The target is a cupin domain-containing protein from Pseudomonadota.

Target sequence: MQEQIFREQLKAAGFTELVIVKREPHGVLERHCHPFEARALVLDGELTIHTDAGEQRYQQGDVFHLALNQPHSEIFGAQGVRYLVGRKPVIL

Starting nanobody (VHH), numbered sequentially along the chain: QVQLVETGGGLVQPGGSLRLSCAASGFTVDDYATGWARQVPGKGLEWVSYIKVSGDIEYQSSVKGRFTISRDNAKSTVYLQMNSLKPEDTAVYYCARDAEKNKDTEYFEDFEFWGQGTQVTVSS

Computed backbone of the complex, before any changes:
């Protein structure tokens, strides 16, 4: 299954914190950043991510990547979104 | 625009105390779960404490009894009082907020809004 393959890829890439995130229909997260890299597979629904490089829409089966401290905002679709995310802080 | 700015970090001897402040803007503090996480040198992030929208408070076992989280909506500030500090408490401390208004989550991983961090060093 694509989820199982993605989990294996995350572990191989050193992402040890894997979580499933669920967001409400039509939800909006304003511009923010976080002190970890994120790599996620969309399991259900859809979201749009806005970065300084532009916007990208993601739906079931799509993968998105956010770099450490990358500013972004998010908009969730009419059915919300559920995604599997790996989070990896940079260890200095 | 949502912002979280941590202050109050510094160098302190073992057994000492520090109070961290998180100045919040762009949202009503009481409407979101908010809290503190830390990154210990050479390790990943770990949650320290958070206050739910309900007012319920959670602490990691390693800090329970020594740290106290609070919030003051009138001052738009979240606090972490740290007592009986140990060398293992040395870390960058981050203030963080939950993604969604008026919702409590059972997962720390739902916190999407973060400050820049403040360094706490416990050393003799």

Every structure and binding effect described here is a computer prediction rather than a measurement.

The first design makes two mutations in the binder's CDR3 loop. Following Glu112Pro and Phe113Tyr, the target is predicted to be bound better than by the starting nanobody. Glu112 forms salt bridges with target Arg23 and Arg87, but also lies near the like-charged target Glu74. Proline sheds both the attraction and the repulsion while staying against target Leu29 and His32. Tyr113 keeps the phenylalanine's contacts with target Leu29, Glu30 and His32, and adds a hydrogen bond to the Glu30 backbone. Either mutation could be responsible, and both are carried forward in the current lead.

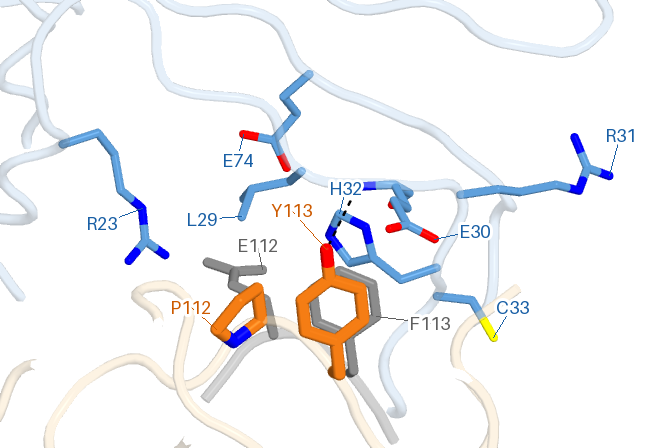
Glu112Pro and Phe113Tyr near target Arg23, Leu29, Glu30, His32 and Glu74, with old side chains gray, new ones orange and target residues blue. The close-ups each come from a single predicted structure, whose polar contacts are dashed; the text goes by what most predictions agree on, which may be fewer bonds.

With Asp110Phe, also in CDR3, this binder is expected to grip the target better than the current lead. Aspartate touches target Val21 and makes a backbone hydrogen bond to target Arg23. Phenylalanine preserves that bond and lies along the target strand from Val19 through Lys22. A broad, nonpolar ring probably suits this largely hydrophobic stretch better than a small, charged group. Phe110 joins Pro112 and Tyr113 in the current lead.

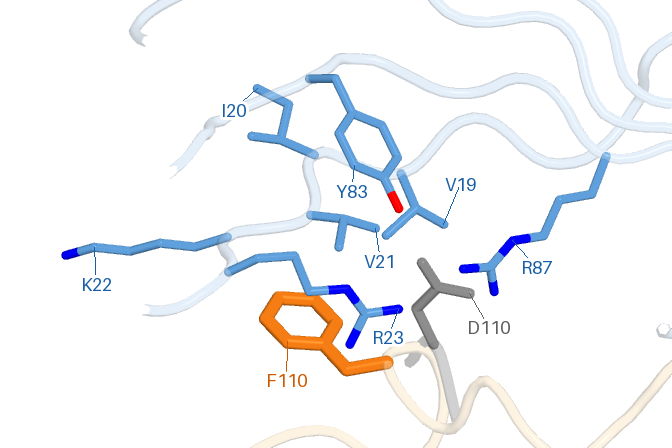
Asp110Phe beside target Val19, Ile20, Val21, Lys22 and Arg23.

With Phe110Leu, the modelled association of this binder with the target seems to deteriorate. Leucine still meets target Val19 and Val21 and reaches Val85, but loses Ile20, Lys22 and the backbone hydrogen bond to Arg23. Hydrophobicity alone appears insufficient here, perhaps because leucine covers less of the strand than a flat ring does. The current lead keeps Phe110.

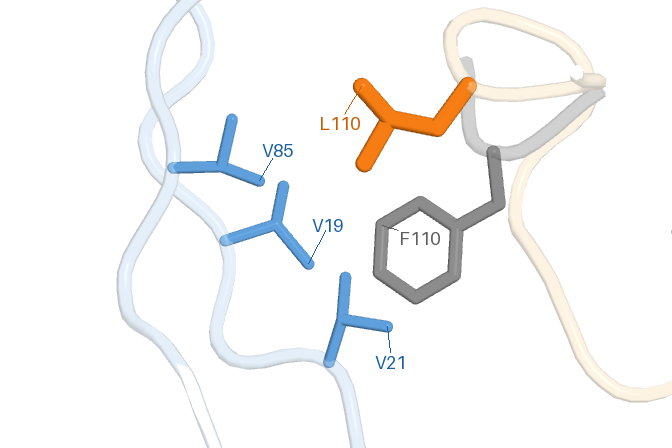
Phe110Leu near target Val19, Val21 and Val85, with the old binder laid onto the new pose.

Following Phe108Leu and Phe110Asp, the target is predicted to be bound less well than by the current lead. CDR3 position 108 has no lasting contact with the target as either residue. Asp110 retains the backbone hydrogen bond to target Arg23 but gives up the ring's contacts from Val19 through Lys22. That loss is the likelier cause, although an indirect effect of Leu108 cannot be excluded. Neither mutation is kept.

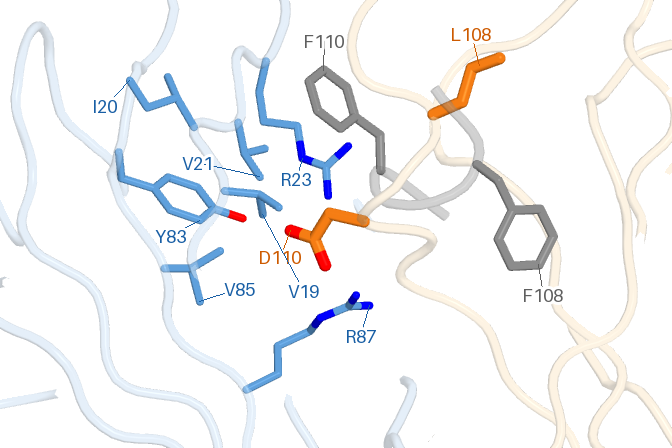
Phe108Leu and Phe110Asp, with target Val19, Ile20, Val21 and Arg23.

With Glu109Leu and Pro112Val, this binder is expected to grip the target far worse. In the current lead, CDR3 residue Glu109 rests against target Val19 and makes a backbone hydrogen bond to target Arg87, despite the nearby negative charge of target Glu17. Leucine touches Arg87 without that bond. Val112 keeps target Leu29 and adds His32, while the binder's framework residues Gln39 and Leu45 both lose target Pro89. The disturbance thus seems to spread beyond the loop, and the pair is dropped.

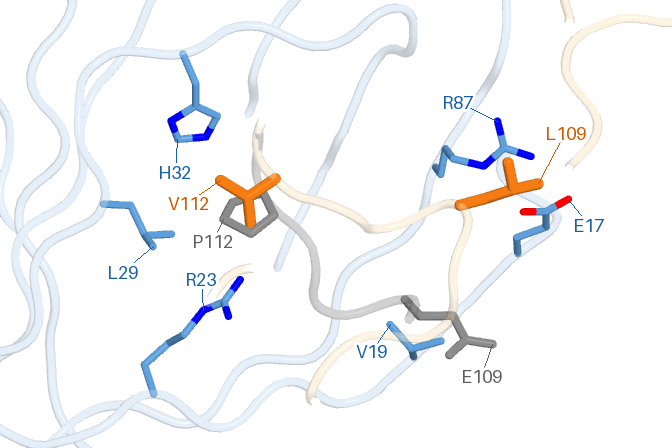
Glu109Leu and Pro112Val among target Glu17, Val19, Leu29, His32 and Arg87.

With Glu100Gln and Glu109Leu, the computed association seems to deteriorate. Glu100, in CDR3, lies against target Glu24, which glutamine only grazes. Leu109 again loses target Val19 and the hydrogen bond to Arg87. A new salt bridge between binder Glu106 and target Arg23 apparently fails to compensate, as does removing the charge near target Glu17. The current lead stands.

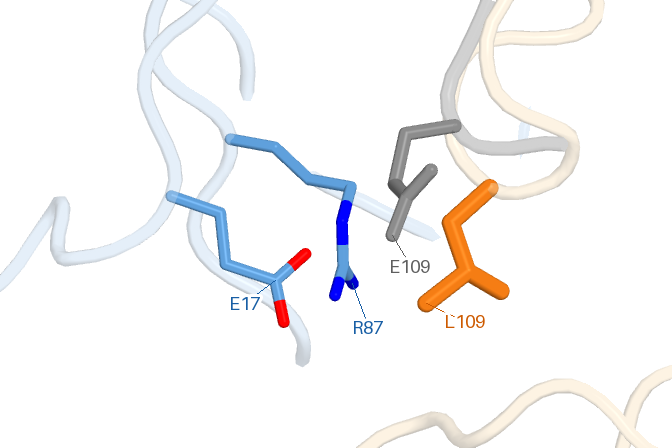
Glu109Leu near target Glu17 and Arg87, with the old binder laid onto the new pose.

Following Glu109Leu and Tyr113Asp, predicted binding is far weaker than that of the current lead. The complex has no reliable arrangement, so new contacts cannot be assigned. Aspartate is short and charged, and plausibly a poor substitute for a ring lying against target Leu29, Glu30 and His32. Leu109 may share the responsibility, and both mutations are discarded.

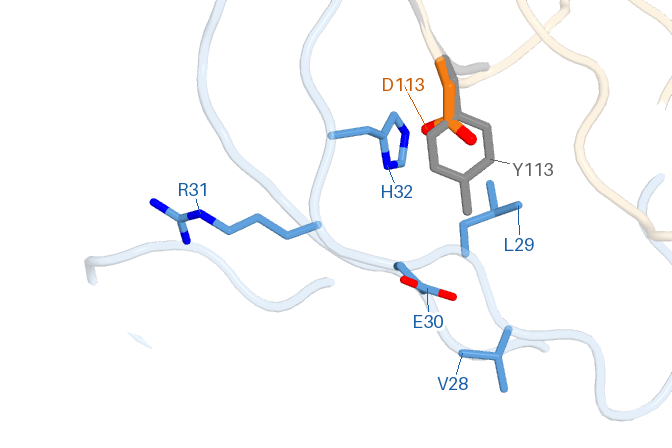
Tyr113Asp near target Leu29, Glu30 and His32, with the variant laid onto the earlier design's pose.

With Pro112Glu, which restores the starting residue, this binder is predicted to grip the target worse. Glutamate keeps target Leu29, regains the salt bridge with Arg23 and hydrogen-bonds to His32, but again sits close to the acidic Glu74. Meanwhile, binder Glu109 loses target Val19, and binder Phe110 loses target Ile20. This single mutation shows that the predictions prefer proline despite glutamate's polar bonds, perhaps because proline avoids repulsion and restrains the loop. Pro112 stays.

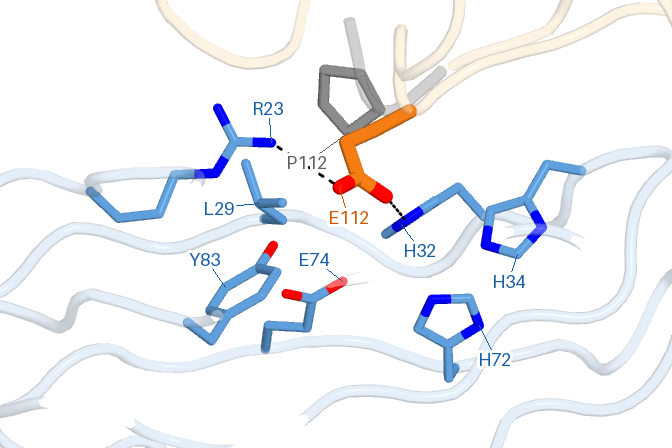
Pro112Glu among target Arg23, Leu29, His32 and Glu74.

With Phe110Trp and Tyr113Lys, the modelled association seems to deteriorate sharply. The binder cannot be placed on the target with confidence, so contacts offer no direct explanation. Tryptophan may be too bulky for the phenylalanine's place on the target strand, or flexible, charged lysine may fail to replace the tyrosine ring. The effects cannot be separated, and the current lead is unchanged.

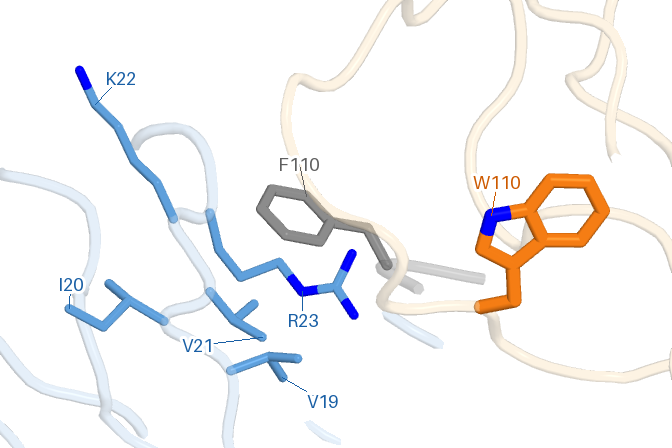
Phe110Trp beside the target strand from Val19 to Arg23.

Following Glu100Ile and Tyr113Thr, the target is expected to be bound far less well than by the current lead. Again, no trustworthy binding geometry emerges. Threonine has a hydroxyl group, but is probably too short to reproduce tyrosine's surface contact and its bond to the target Glu30 backbone. What isoleucine does near target Glu24 is unknown. Neither mutation goes forward.

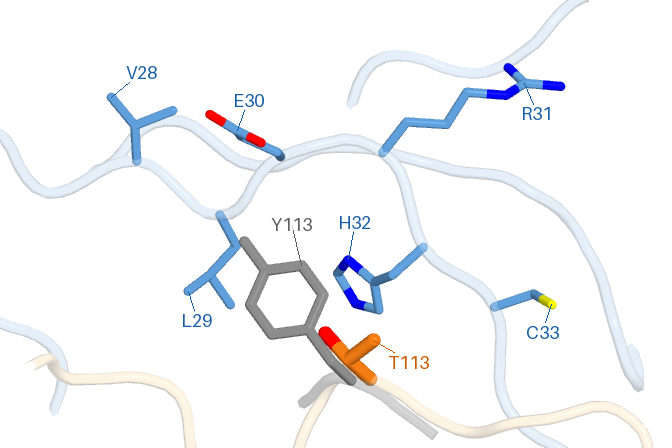
Tyr113Thr beside the target segment from Val28 to Cys33.

With Glu109Pro, this binder's computed grip on the target is far worse. Proline loses target Val19 and the backbone hydrogen bond to Arg87, and merely brushes Phe36. Binder Gln39 also loses target Pro89, and binder Leu45 trades target Phe36 for Pro35. Proline lacks a backbone NH and restricts backbone angles, so the residue that suits position 112 may distort the loop at 109. The mutation is dropped.

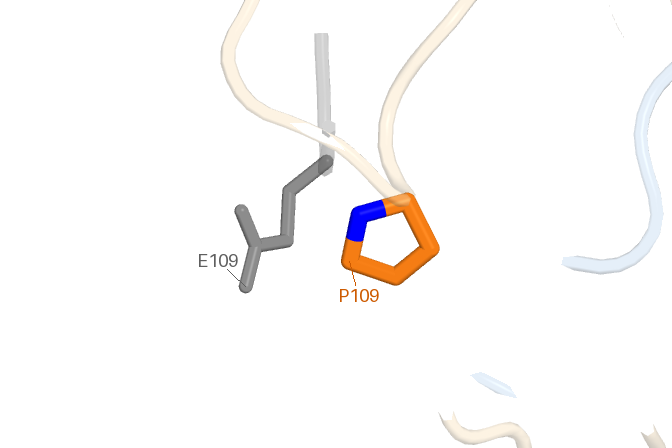
Glu109Pro with the old binder laid onto the new pose and no target residue close enough to be drawn.

With Glu109Gly, the predicted association seems to deteriorate. Glycine preserves the backbone hydrogen bond to target Arg87 and removes the charge near Glu17, but the Val19 contact disappears and the binder shifts on the target. The backbone bond therefore appears insufficient by itself: the glutamate side chain may help seat the loop, or glycine may make it too flexible. The current lead retains Glu109.

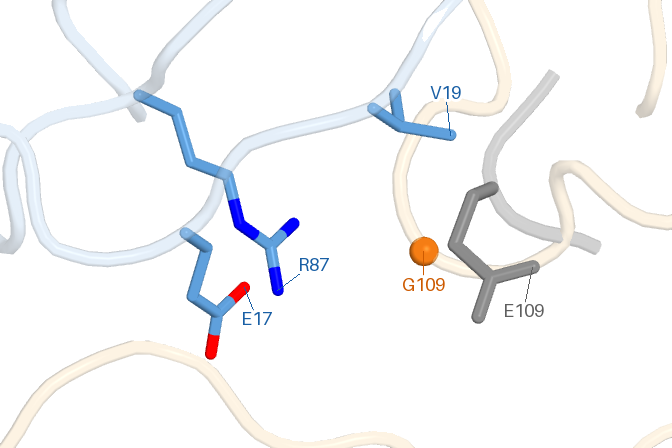
Glu109Gly near target Glu17, Val19 and Arg87.

Following Lys103Asp and Phe110Leu, modelled binding falls below that of the current lead. Lys103, in CDR3, forms a salt bridge with target Glu24, whereas the oppositely charged aspartate finds no stable partner. Leu110 touches only Val19 and Val21 of the target strand. Since Phe110Leu is already unfavorable alone, the cost of the charge reversal remains uncertain. Both are left behind.

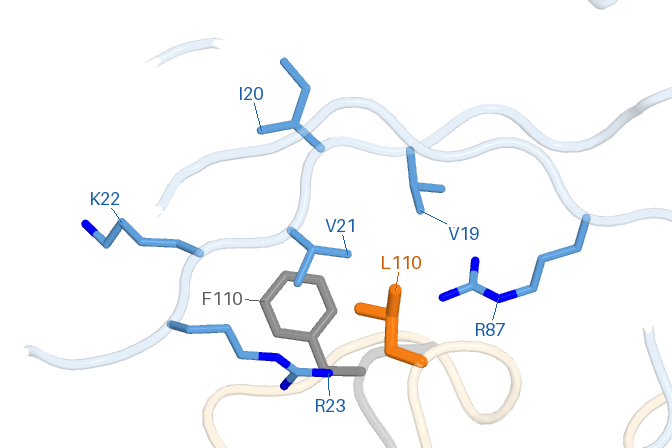
Phe110Leu with the target strand from Val19 to Arg23 and target Arg87.

With Lys101Pro and Pro112Glu, this binder is expected to grip the target worse. CDR3 position 101 makes no persistent target contact before or after. Glu112 once more bonds to target Arg23 and His32 while approaching Glu74, and binder Glu109 and Phe110 lose target Val19 and Lys22, respectively. The result resembles that of Pro112Glu alone, with no sign of a rescue by Pro101. The current lead remains in place.

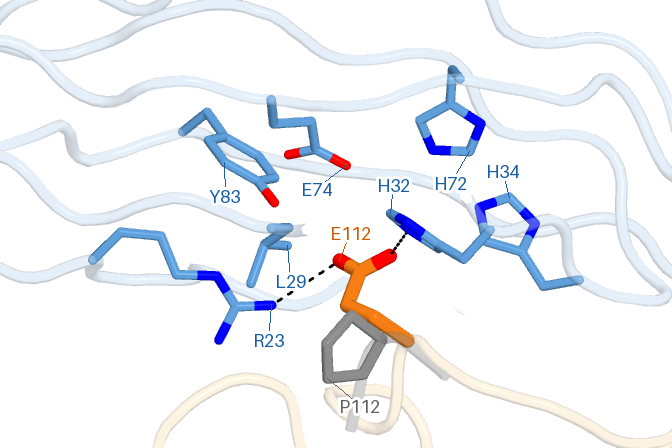
Pro112Glu with target Arg23, Leu29, His32, His34 and Glu74.

With Phe110Val and Tyr113Leu, the computed association seems to deteriorate greatly. Val110 keeps only target Val21 and the backbone hydrogen bond to Arg23. Leu113 keeps only target His32, losing Leu29, Glu30 and the bond to the Glu30 backbone. Both replacements are hydrophobic, which suggests that the size and shape of the rings matter, and perhaps the tyrosine hydroxyl too. Neither is adopted.

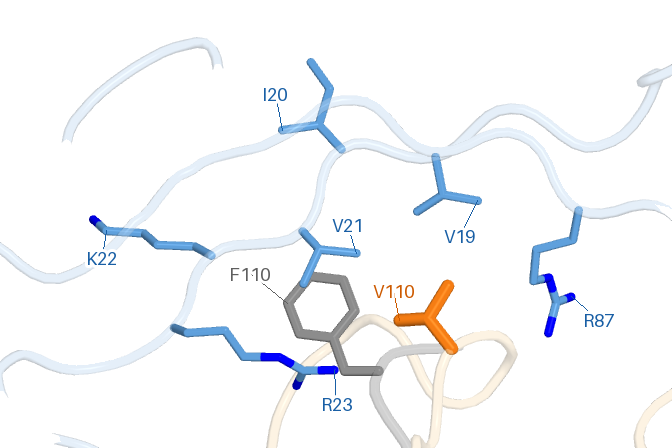
Phe110Val beside target Val19, Ile20, Val21, Lys22 and Arg23.

Following Pro112Tyr and Tyr113Gln, the target is predicted to be bound much more weakly than by the current lead. The modelled complex is too uncertain for its contacts to be read. A tyrosine at 112 apparently cannot make up for removing both the proline next to target Leu29 and the ring at 113. The pair is not carried forward.

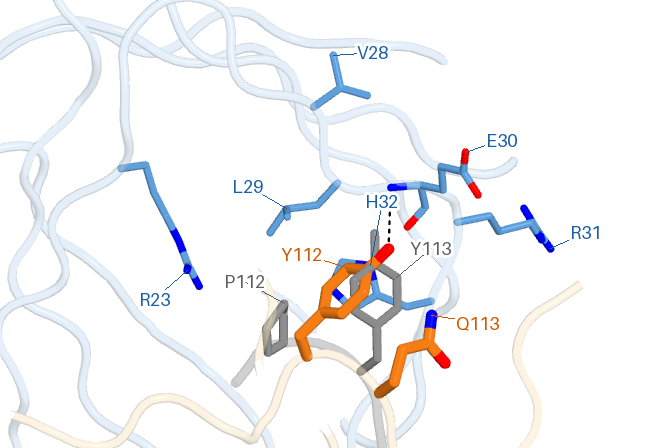
Pro112Tyr and Tyr113Gln near target Arg23, Leu29, Glu30 and His32.

With Glu100His, this binder's predicted grip on the target is worse. Histidine lies against target Glu24 as glutamate does, and the only contact lost is between binder Phe110 and target Lys22. Removing an acid from beside another acid might look helpful, and the contacts do not clearly explain why it is not. The current lead keeps Glu100.

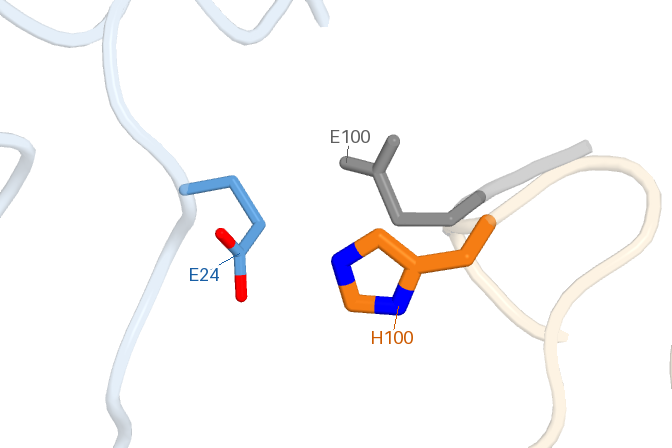
Glu100His beside target Glu24.

The best design overall is the second, which carries Asp110Phe, Glu112Pro and Phe113Tyr. It is predicted to bind far better than the starting nanobody, and its interface is modelled with confidence.

Final sequence: QVQLVETGGGLVQPGGSLRLSCAASGFTVDDYATGWARQVPGKGLEWVSYIKVSGDIEYQSSVKGRFTISRDNAKSTVYLQMNSLKPEDTAVYYCARDAEKNKDTEYFEFFPYWGQGTQVTVSS

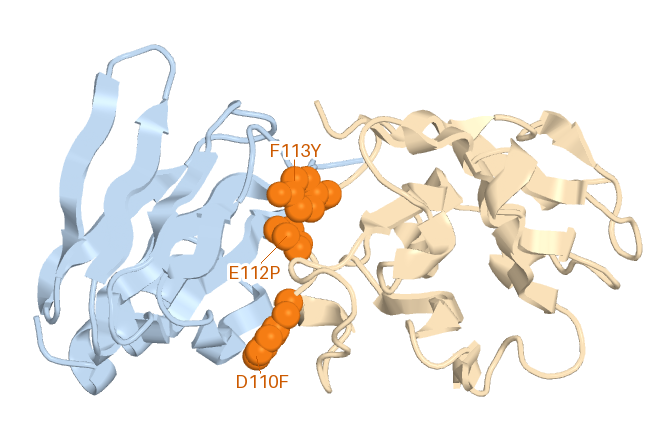
The whole final complex, with the target pale blue, the binder pale orange and the side chains that differ from the start as orange spheres.

Against this target, the predictions favor a CDR3 with aromatic rings at 110 and 113. Phenylalanine at 110 covers the target strand from Val19 to Lys22 and bonds through its backbone to Arg23. Tyrosine at 113 lies against target Leu29, Glu30 and His32 and bonds to the Glu30 backbone. Between them, compact, uncharged proline is preferred at 112. Glutamate fares best of the residues tried at 109, where it contacts target Val19 and Arg87, and at 100, beside target Glu24.

The favored design also retains the salt bridge from binder Lys103 to target Glu24. Its framework residues Gln39, Leu45, Tyr94 and Trp114 together meet target His34, Pro35, Phe36, Pro89, Val90 and Leu92, although no mutation tests them.

The predictions argue against smaller side chains at 110, glutamate at 112, and glycine or especially proline at 109. Every design lacking an aromatic ring at 113 fares far worse, though each also carries another mutation. Overall, they favor broad ring contacts and a well-seated loop over added salt bridges.